# Antibody binding to a TIGR02301 family protein

The target is a TIGR02301 family protein from Limoniibacter endophyticus, possibly a single domain of it. Its site comprises a loop, the flanking helices and a further helical stretch near the C-terminus.

Target sequence: MRALLCAGLLAPLPVHAQVPYEKELLRLAEILGSLHYLRNLCGEEGGIWRNEMQKLIEIEKPDEAHRSRMIANFNRGYRSYGELYRQCTPMAVQVIERYTEEGGKIAETMSGRYGP

Starting antibody Fv: VH: QVQLQQSDAELVKPGASVKISCKASGYKFKVYPMHWVKQKPEQGLEWIGYIEPRKGDTKYNEKFKGKATLTADKSSSTAYMQLNSLTSEDSAVYFCKMLIFGYWGQGTTLTVSS VL: DIVMTQSQKFMSTSLGNRVSVTCKASQNVRNSVAWFQQKPGQSPKTLIYSASRRYSGVPDRFTGSGSGTDFTLTINNVQSEDLAEYFCQQSESDHLTFGGGTKLEIK

Backbone model:
Amino acid sequence: MRALLCAGLLAPLPVHAQVPYEKELLRLAEILGSLHYLRNLCGEEGGIWRNEMQKLIEIEKPDEAHRSRMIANFNRGYRSYGELYRQCTPMAVQVIERYTEEGGKIAETMSGRYGP
Amino acid sequence: QVQLQQSDAELVKPGASVKISCKASGYKFKVYPMHWVKQKPEQGLEWIGYIEPRKGDTKYNEKFKGKATLTADKSSSTAYMQLNSLTSEDSAVYFCKMLIFGYWGQGTTLTVSS
Amino acid sequence: DIVMTQSQKFMSTSLGNRVSVTCKASQNVRNSVAWFQQKPGQSPKTLIYSASRRYSGVPDRFTGSGSGTDFTLTINNVQSEDLAEYFCQQSESDHLTFGGGTKLEIK
């Protein structure tokens, strides 16, 4: 996940990632929240994925409205699995892997849309 | 049935380099970081660093920068740690480990002796 | 770096007893603490993660508790195979740190 953030957000964005890719940023924020919950549930502990969310905000420099929506989506992603997965089951592991892949594709798409 | 199988013990001379392997199976290797840890009886456990196999991104304990180099081969699901310019202080047991799922490799004993 | 301190280096107990191994972090690590068992000549085996969650295959006589800075591994109904050294680890930061270990003897 850390590599996805670095790769996807290193490319210069011509309009500073405000309107044309808000949907992608909000989904990525949601994925980071879900991975924060699920990876901690399965033993990859700590604030690492919260830190990746903070890095995303620092790189994208969203205005206050965008920043609030990104944080809300992170929190929604974190909470959406709290009732479904209380233990690290094989299904929780499958969700980790699917979201890692989806997050990678989003970061790749954003880099390709606004990179050189 | 996650397994982390490390390469065999090494006996090497000072000044040499060694490359320790950690072959992973039973999970999607490229999804999770691989950590490396050094253990000496009187000095305890020291974290060396990790590698994220997908893109090869690494993070090192400052003490081991220049000493250790972490790489990964996704096609063989194998992580590697190279230790350079070996001295007797590098004699230890080295482990690969995962945070997720809590698995440890069996350890690789390195003896650096003239 | 976050310092993990296990103040007791040695503990001695009898079969069937309850023993508690303690670990103190130099700063708040939330629940990001794992406990390992290492038997002589073997690699570590992870028992507990997230302070209190057991890995599959770990006997339920091993329980973890605590949050923030103070953590405890409790071994109930101690058995002869529990002769080992026990370590705590924090993973709240990217830079993992480990306690110095507590050696458990069975008398």

Structures and binding outcomes alike came from computation, and neither was measured. Numbering is sequential along each chain. Antibody residues are marked VH or VL, and all others belong to the target. Each trial was compared with the template, the best design up to that point.

## Trial 1: VL Asn31

With isoleucine in place of VL Asn31, in CDR-L1, the predicted interaction was about as strong as before. Both side chains only grazed target Glu45, so their polarity probably mattered little. The template stayed as it was.

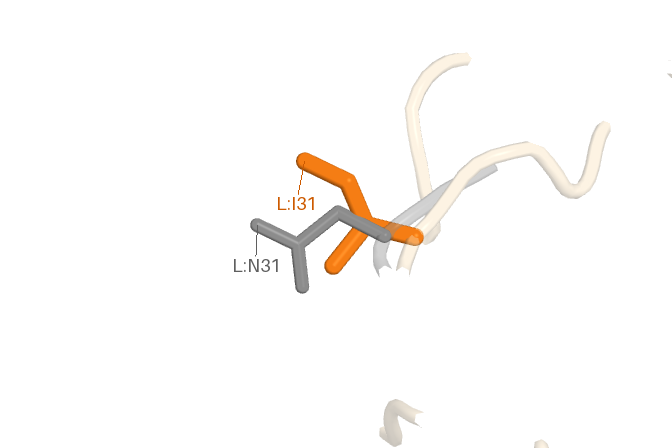
Isoleucine (orange) in place of VL Asn31 (gray), with no target residue near enough to appear in the blue used for the target. These views use one predicted model apiece and draw its polar contacts as dashes; a bond that most other predictions lack is treated as absent in the text.

## Trial 2: VH His35

The variant with arginine in place of VH His35, in CDR-H1, was predicted to bind more strongly. Histidine had made no steady contact, whereas the longer, positive arginine formed a salt bridge with Glu45. VH Lys97 also paired with Glu45, and VH Tyr50 packed against Ile48. Pairing the carboxylate apparently outweighed lost hydrogen bonds to the Leu41 and Cys42 backbone. This became the template.

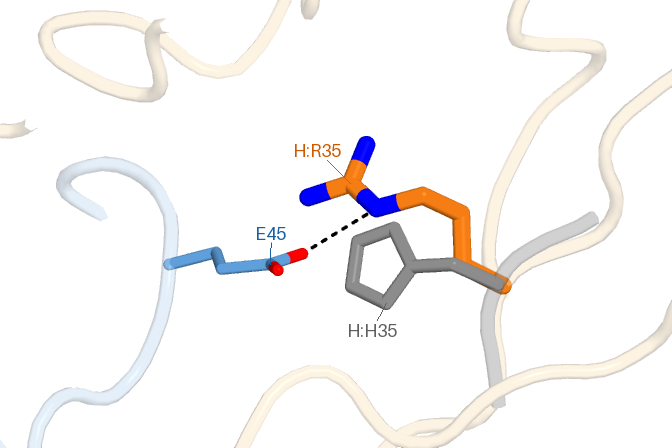
Arginine in place of VH His35, with target Glu45.

## Trial 3: VH Leu99

Glycine in place of VH Leu99, in CDR-H3, made predicted binding stronger. Leucine's packing against Glu45 and Ile48 disappeared, but the backbone hydrogen bond with Glu45 survived. VH Arg35 now also packed against Glu45 and bonded to its backbone, suggesting that the freed space let the target loop settle closer. The change was carried forward.

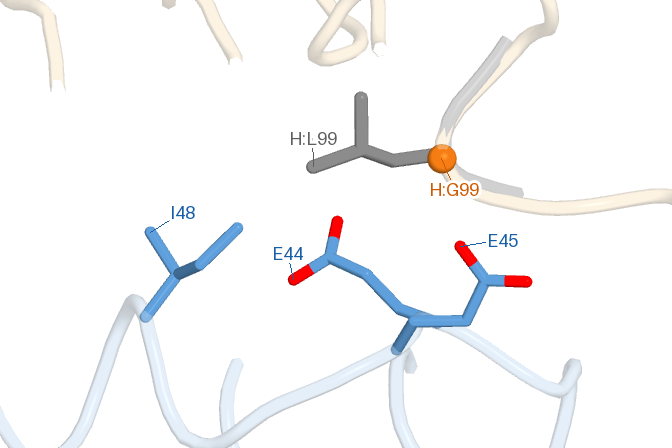
Glycine in place of VH Leu99, with target Glu44, Glu45 and Ile48.

## Trial 4: VH Gly99

According to the model, aspartate in place of VH Gly99 likely diminished binding greatly. Aspartate still bonded to the Glu45 backbone, but it lay against Glu44 and Glu45, bringing like charges together, and VH Arg35 lost its packing on Glu45. Repulsion and renewed crowding were plausible causes. Glycine stayed.

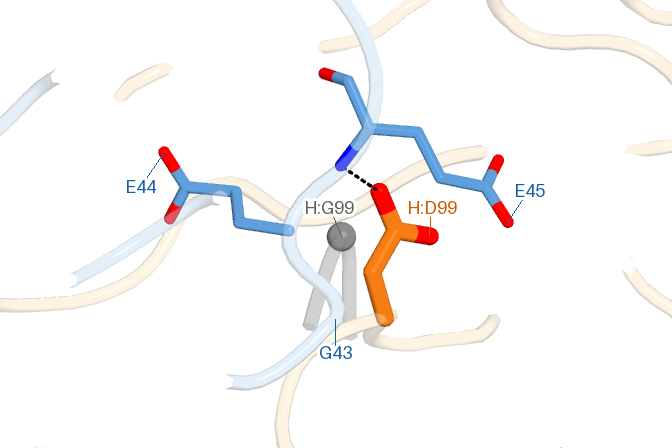
Aspartate in place of VH Gly99, with target Gly43, Glu44 and Glu45.

## Trial 5: VH Arg35

Once glutamate was put in place of VH Arg35, the predicted interaction was severely undermined. The model could not place the antibody reliably, leaving no new contacts to read. Arginine had held Glu45 by charge, hydrogen bonding and packing, and an acid there would be expected to repel it. Arginine was retained.

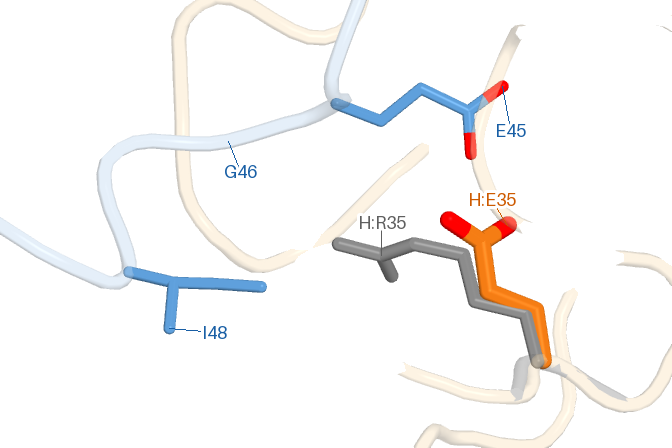
Glutamate in place of VH Arg35, overlaid on the template's pose, with target Glu45, Gly46 and Ile48.

## Trial 6: VL Tyr49

With isoleucine in place of the framework residue VL Tyr49, the variant was expected to bind less strongly. Tyrosine had rested against Cys42 and Gly43, which the shorter, branched isoleucine hardly reached. A broad ring seemed better suited to covering this stretch, and tyrosine stayed.

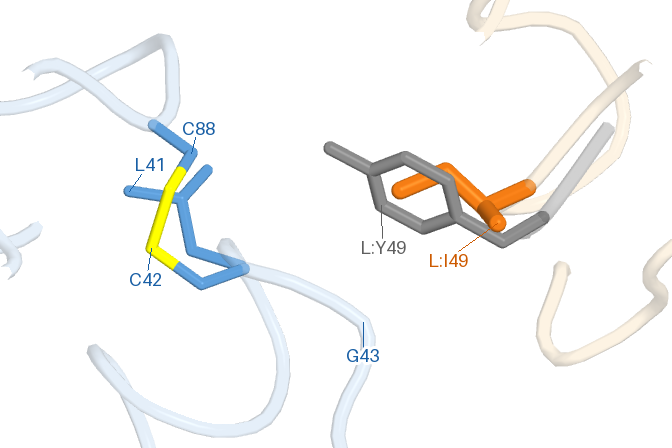
Isoleucine in place of VL Tyr49, with target Leu41, Cys42, Gly43 and Cys88.

## Trial 7: VL Ser91

Glycine in place of VL Ser91, in CDR-L3, strengthened modelled binding. Serine's packing on Glu45 was lost, while the backbone hydrogen bond with Gly46 remained. Farther off, VH Lys55 gained a salt bridge with target Glu52, and VH Glu52 no longer sat near that same acid. The benefit may therefore have come from a small shift in the pose. This became the template.

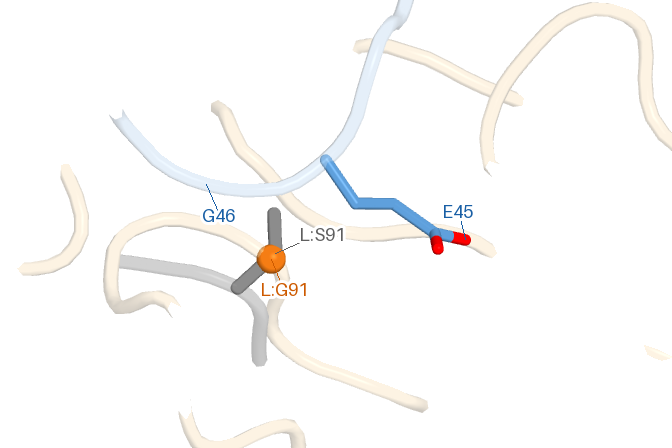
Glycine in place of VL Ser91, with target Glu45 and Gly46.

## Trial 8: VH Val31

The model indicated that alanine in place of VH Val31, in CDR-H1, likely had little effect on binding. Alanine kept the backbone hydrogen bond to Arg39 but gave up valine's packing on Glu97 and Thr100. New contacts from VH Pro33 and VH Glu52 to Trp49 may have compensated. The template kept valine.

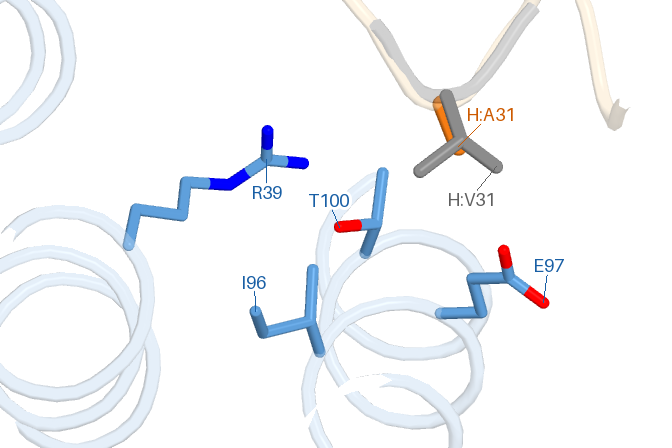
Alanine in place of VH Val31, with target Arg39, Ile96, Glu97 and Thr100.

## Trial 9: VL Leu96

Once tyrosine stood in place of VL Leu96, in CDR-L3, the computed interaction was much weaker. Tyrosine packed on Glu45 as leucine had and added a hydrogen bond to its backbone. However, Glu45 lost its salt bridge with VH Lys97, its backbone bond with VH Gly99 and its packing with VH Arg35. The bulky ring probably displaced it from these partners. Leucine stayed.

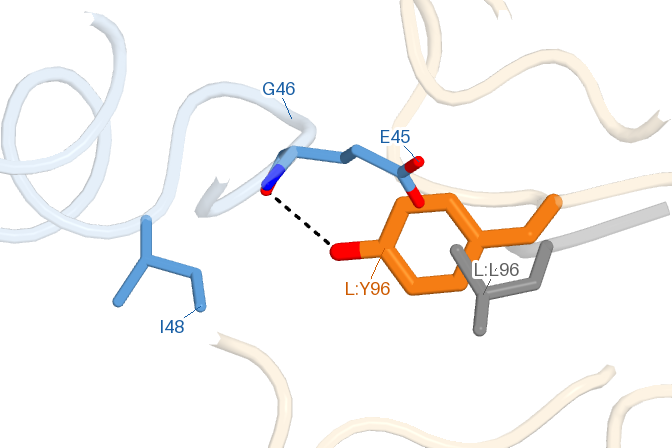
Tyrosine in place of VL Leu96, with target Glu45, Gly46 and Ile48.

## Trial 10: VH Val31 and VH Lys55

The variant with leucine in place of VH Val31 and phenylalanine in place of VH Lys55 was predicted to bind more strongly. Leucine reproduced valine's contacts with Arg39, Glu97 and Thr100. In CDR-H2, phenylalanine traded lysine's salt bridge with target Glu52 for packing on Gly104, Ala107 and Glu108. Small helix residues such as glycine and alanine leave a surface on which a ring can lie, but neither change was tested alone, so credit could not be divided. Both were carried forward.

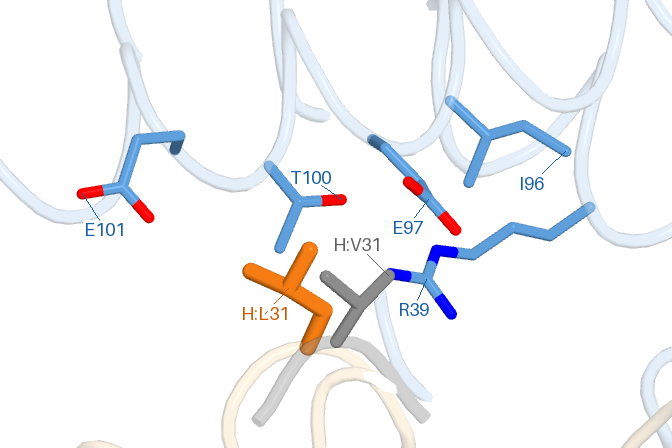
Leucine in place of VH Val31, with target Arg39, Ile96, Glu97, Thr100 and Glu101.

## Trial 11: VH Asp57 and VH Lys97

Asparagine in place of VH Asp57, together with valine in place of VH Lys97, made predicted binding far weaker. In CDR-H2, asparagine turned a like-charge contact with target Glu52 into a hydrogen bond. In CDR-H3, valine made no steady contact, and Glu45 lost not only the lysine salt bridge but also the one with VH Arg35 and the backbone bond with VH Gly99. This disruption was the likelier cause, although the changes were not separated. Neither was kept.

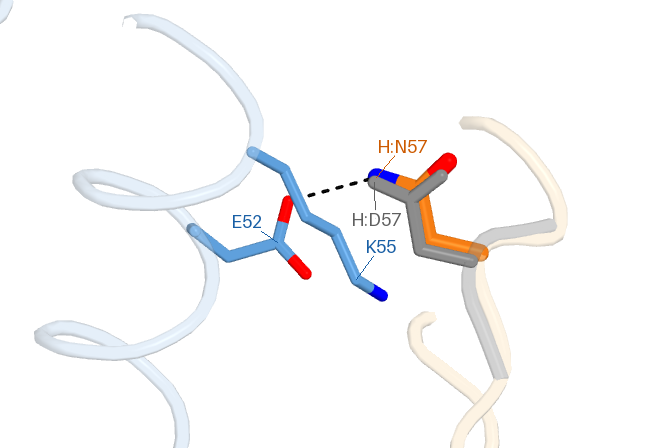
Asparagine in place of VH Asp57, with target Glu52 and Lys55.

## Trial 12: VL Gly91

Going by the model, lysine in place of VL Gly91 likely left binding about the same. Lysine preserved the backbone bond with Gly46, bonded to the Gly43 backbone and packed on Gly43 and Glu45, for no net gain. A long side chain evidently fitted, so small size alone could not explain glycine's earlier advantage over serine. Glycine remained.

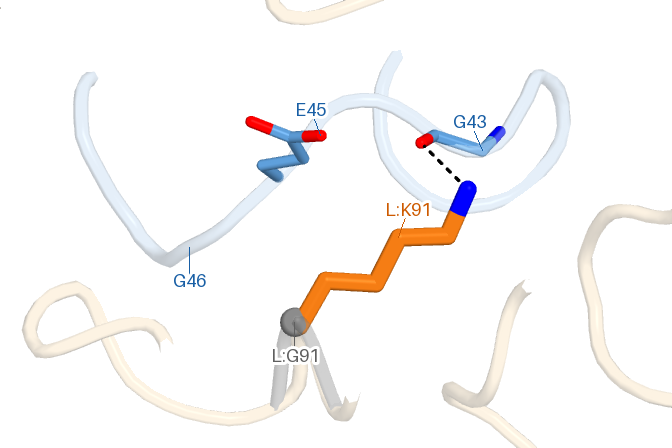
Lysine in place of VL Gly91, with target Gly43, Glu45 and Gly46.

## Trial 13: VH Pro33

With glutamine in place of VH Pro33, in CDR-H1, the predicted interaction was weakened. Proline had packed against Ile48 and Trp49. Glutamine kept the Ile48 contact and bonded to the Glu45 backbone, but lost Trp49. A compact, nonpolar ring probably suited this hydrophobic patch better than a flexible amide. Proline stayed.

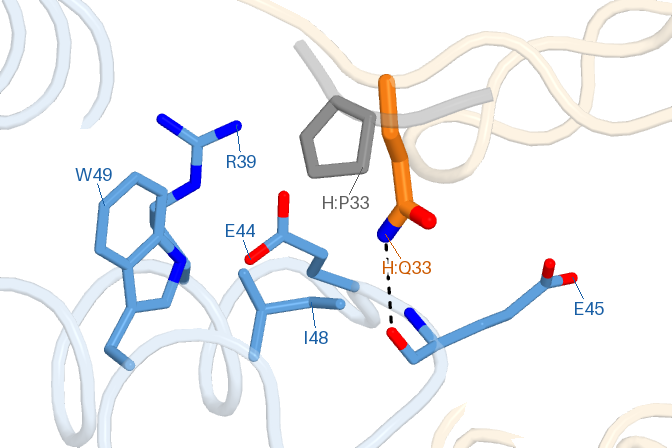
Glutamine in place of VH Pro33, with target Arg39, Glu44, Glu45, Ile48 and Trp49.

## Trial 14: VH Tyr50

The variant with glycine in place of VH Tyr50, in CDR-H2, was computed to bind far less strongly. Tyrosine had packed on Ile48 and hydrogen-bonded to Asn51, and glycine did neither. VH Pro33 also lost Ile48 and Trp49, and VH Arg35 its bond to the Glu45 backbone, suggesting that the ring supported its neighbors. Gains around Arg39, Leu41 and Cys42 did not compensate, and tyrosine was retained.

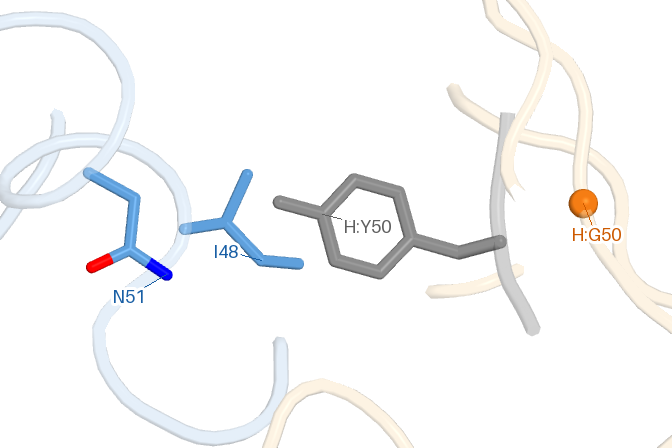
Glycine in place of VH Tyr50, with target Ile48 and Asn51.

## Trial 15: VL Ser50

Aspartate in place of VL Ser50, in CDR-L2, made predicted binding much weaker. Serine had only brushed Asn40, Leu41 and Gly43, and the variant yielded no dependable pose. Contacts thus did not explain the loss, though a negative charge near backbone carbonyls and an acidic loop may have been unfavorable. The template was unchanged.

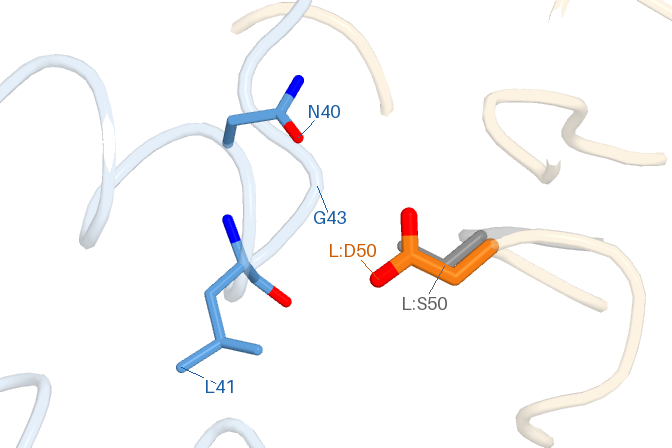
Aspartate in place of VL Ser50, overlaid on the template's pose, with target Asn40, Leu41 and Gly43.

## The resulting design

The best design came from trial 10 and carried VH Leu31, VH Arg35, VH Phe55, VH Gly99 and VL Gly91. It was predicted to bind far more strongly than the starting antibody, with a confidently modelled interface.

Final sequence: VH: QVQLQQSDAELVKPGASVKISCKASGYKFKLYPMRWVKQKPEQGLEWIGYIEPRFGDTKYNEKFKGKATLTADKSSSTAYMQLNSLTSEDSAVYFCKMGIFGYWGQGTTLTVSS VL: DIVMTQSQKFMSTSLGNRVSVTCKASQNVRNSVAWFQQKPGQSPKTLIYSASRRYSGVPDRFTGSGSGTDFTLTINNVQSEDLAEYFCQQGESDHLTFGGGTKLEIK

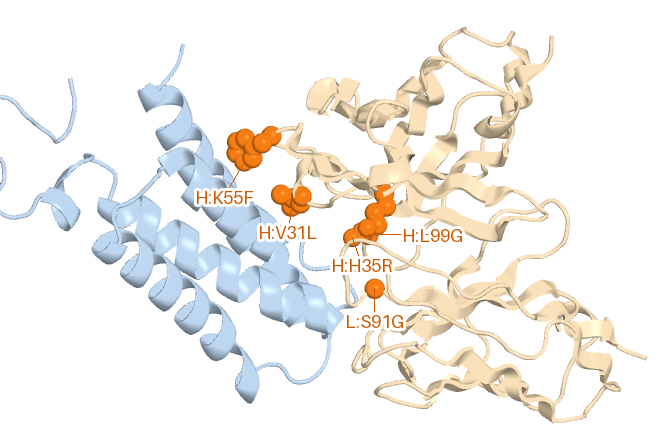
The final complex, with the target pale blue, the antibody pale orange and the side chains that differ from the start as orange spheres.

## What the predictions favored

The predictions favored an interface centered on target Glu45, with positive side chains at VH 35 and VH 97, glycine at VH 99 for a close backbone contact, and leucine rather than tyrosine at VL 96. At VL 91, glycine and lysine served about equally, both bonding to Gly46 through the backbone.

Around this center, they favored rings: VH Pro33 on Ile48 and Trp49, VH Tyr50 on Ile48 and Asn51, and VL Tyr49 on Cys42 and Gly43. VH Phe55 on Gly104 and Ala107 was favored too, though only tested alongside VH Leu31. VH 31 and VL 31 tolerated the nonpolar changes tried.

The predictions argued against acids at VH 35, VH 99 or VL 50, against removing the tyrosine rings, and against gaining a hydrogen bond at the cost of the network holding Glu45.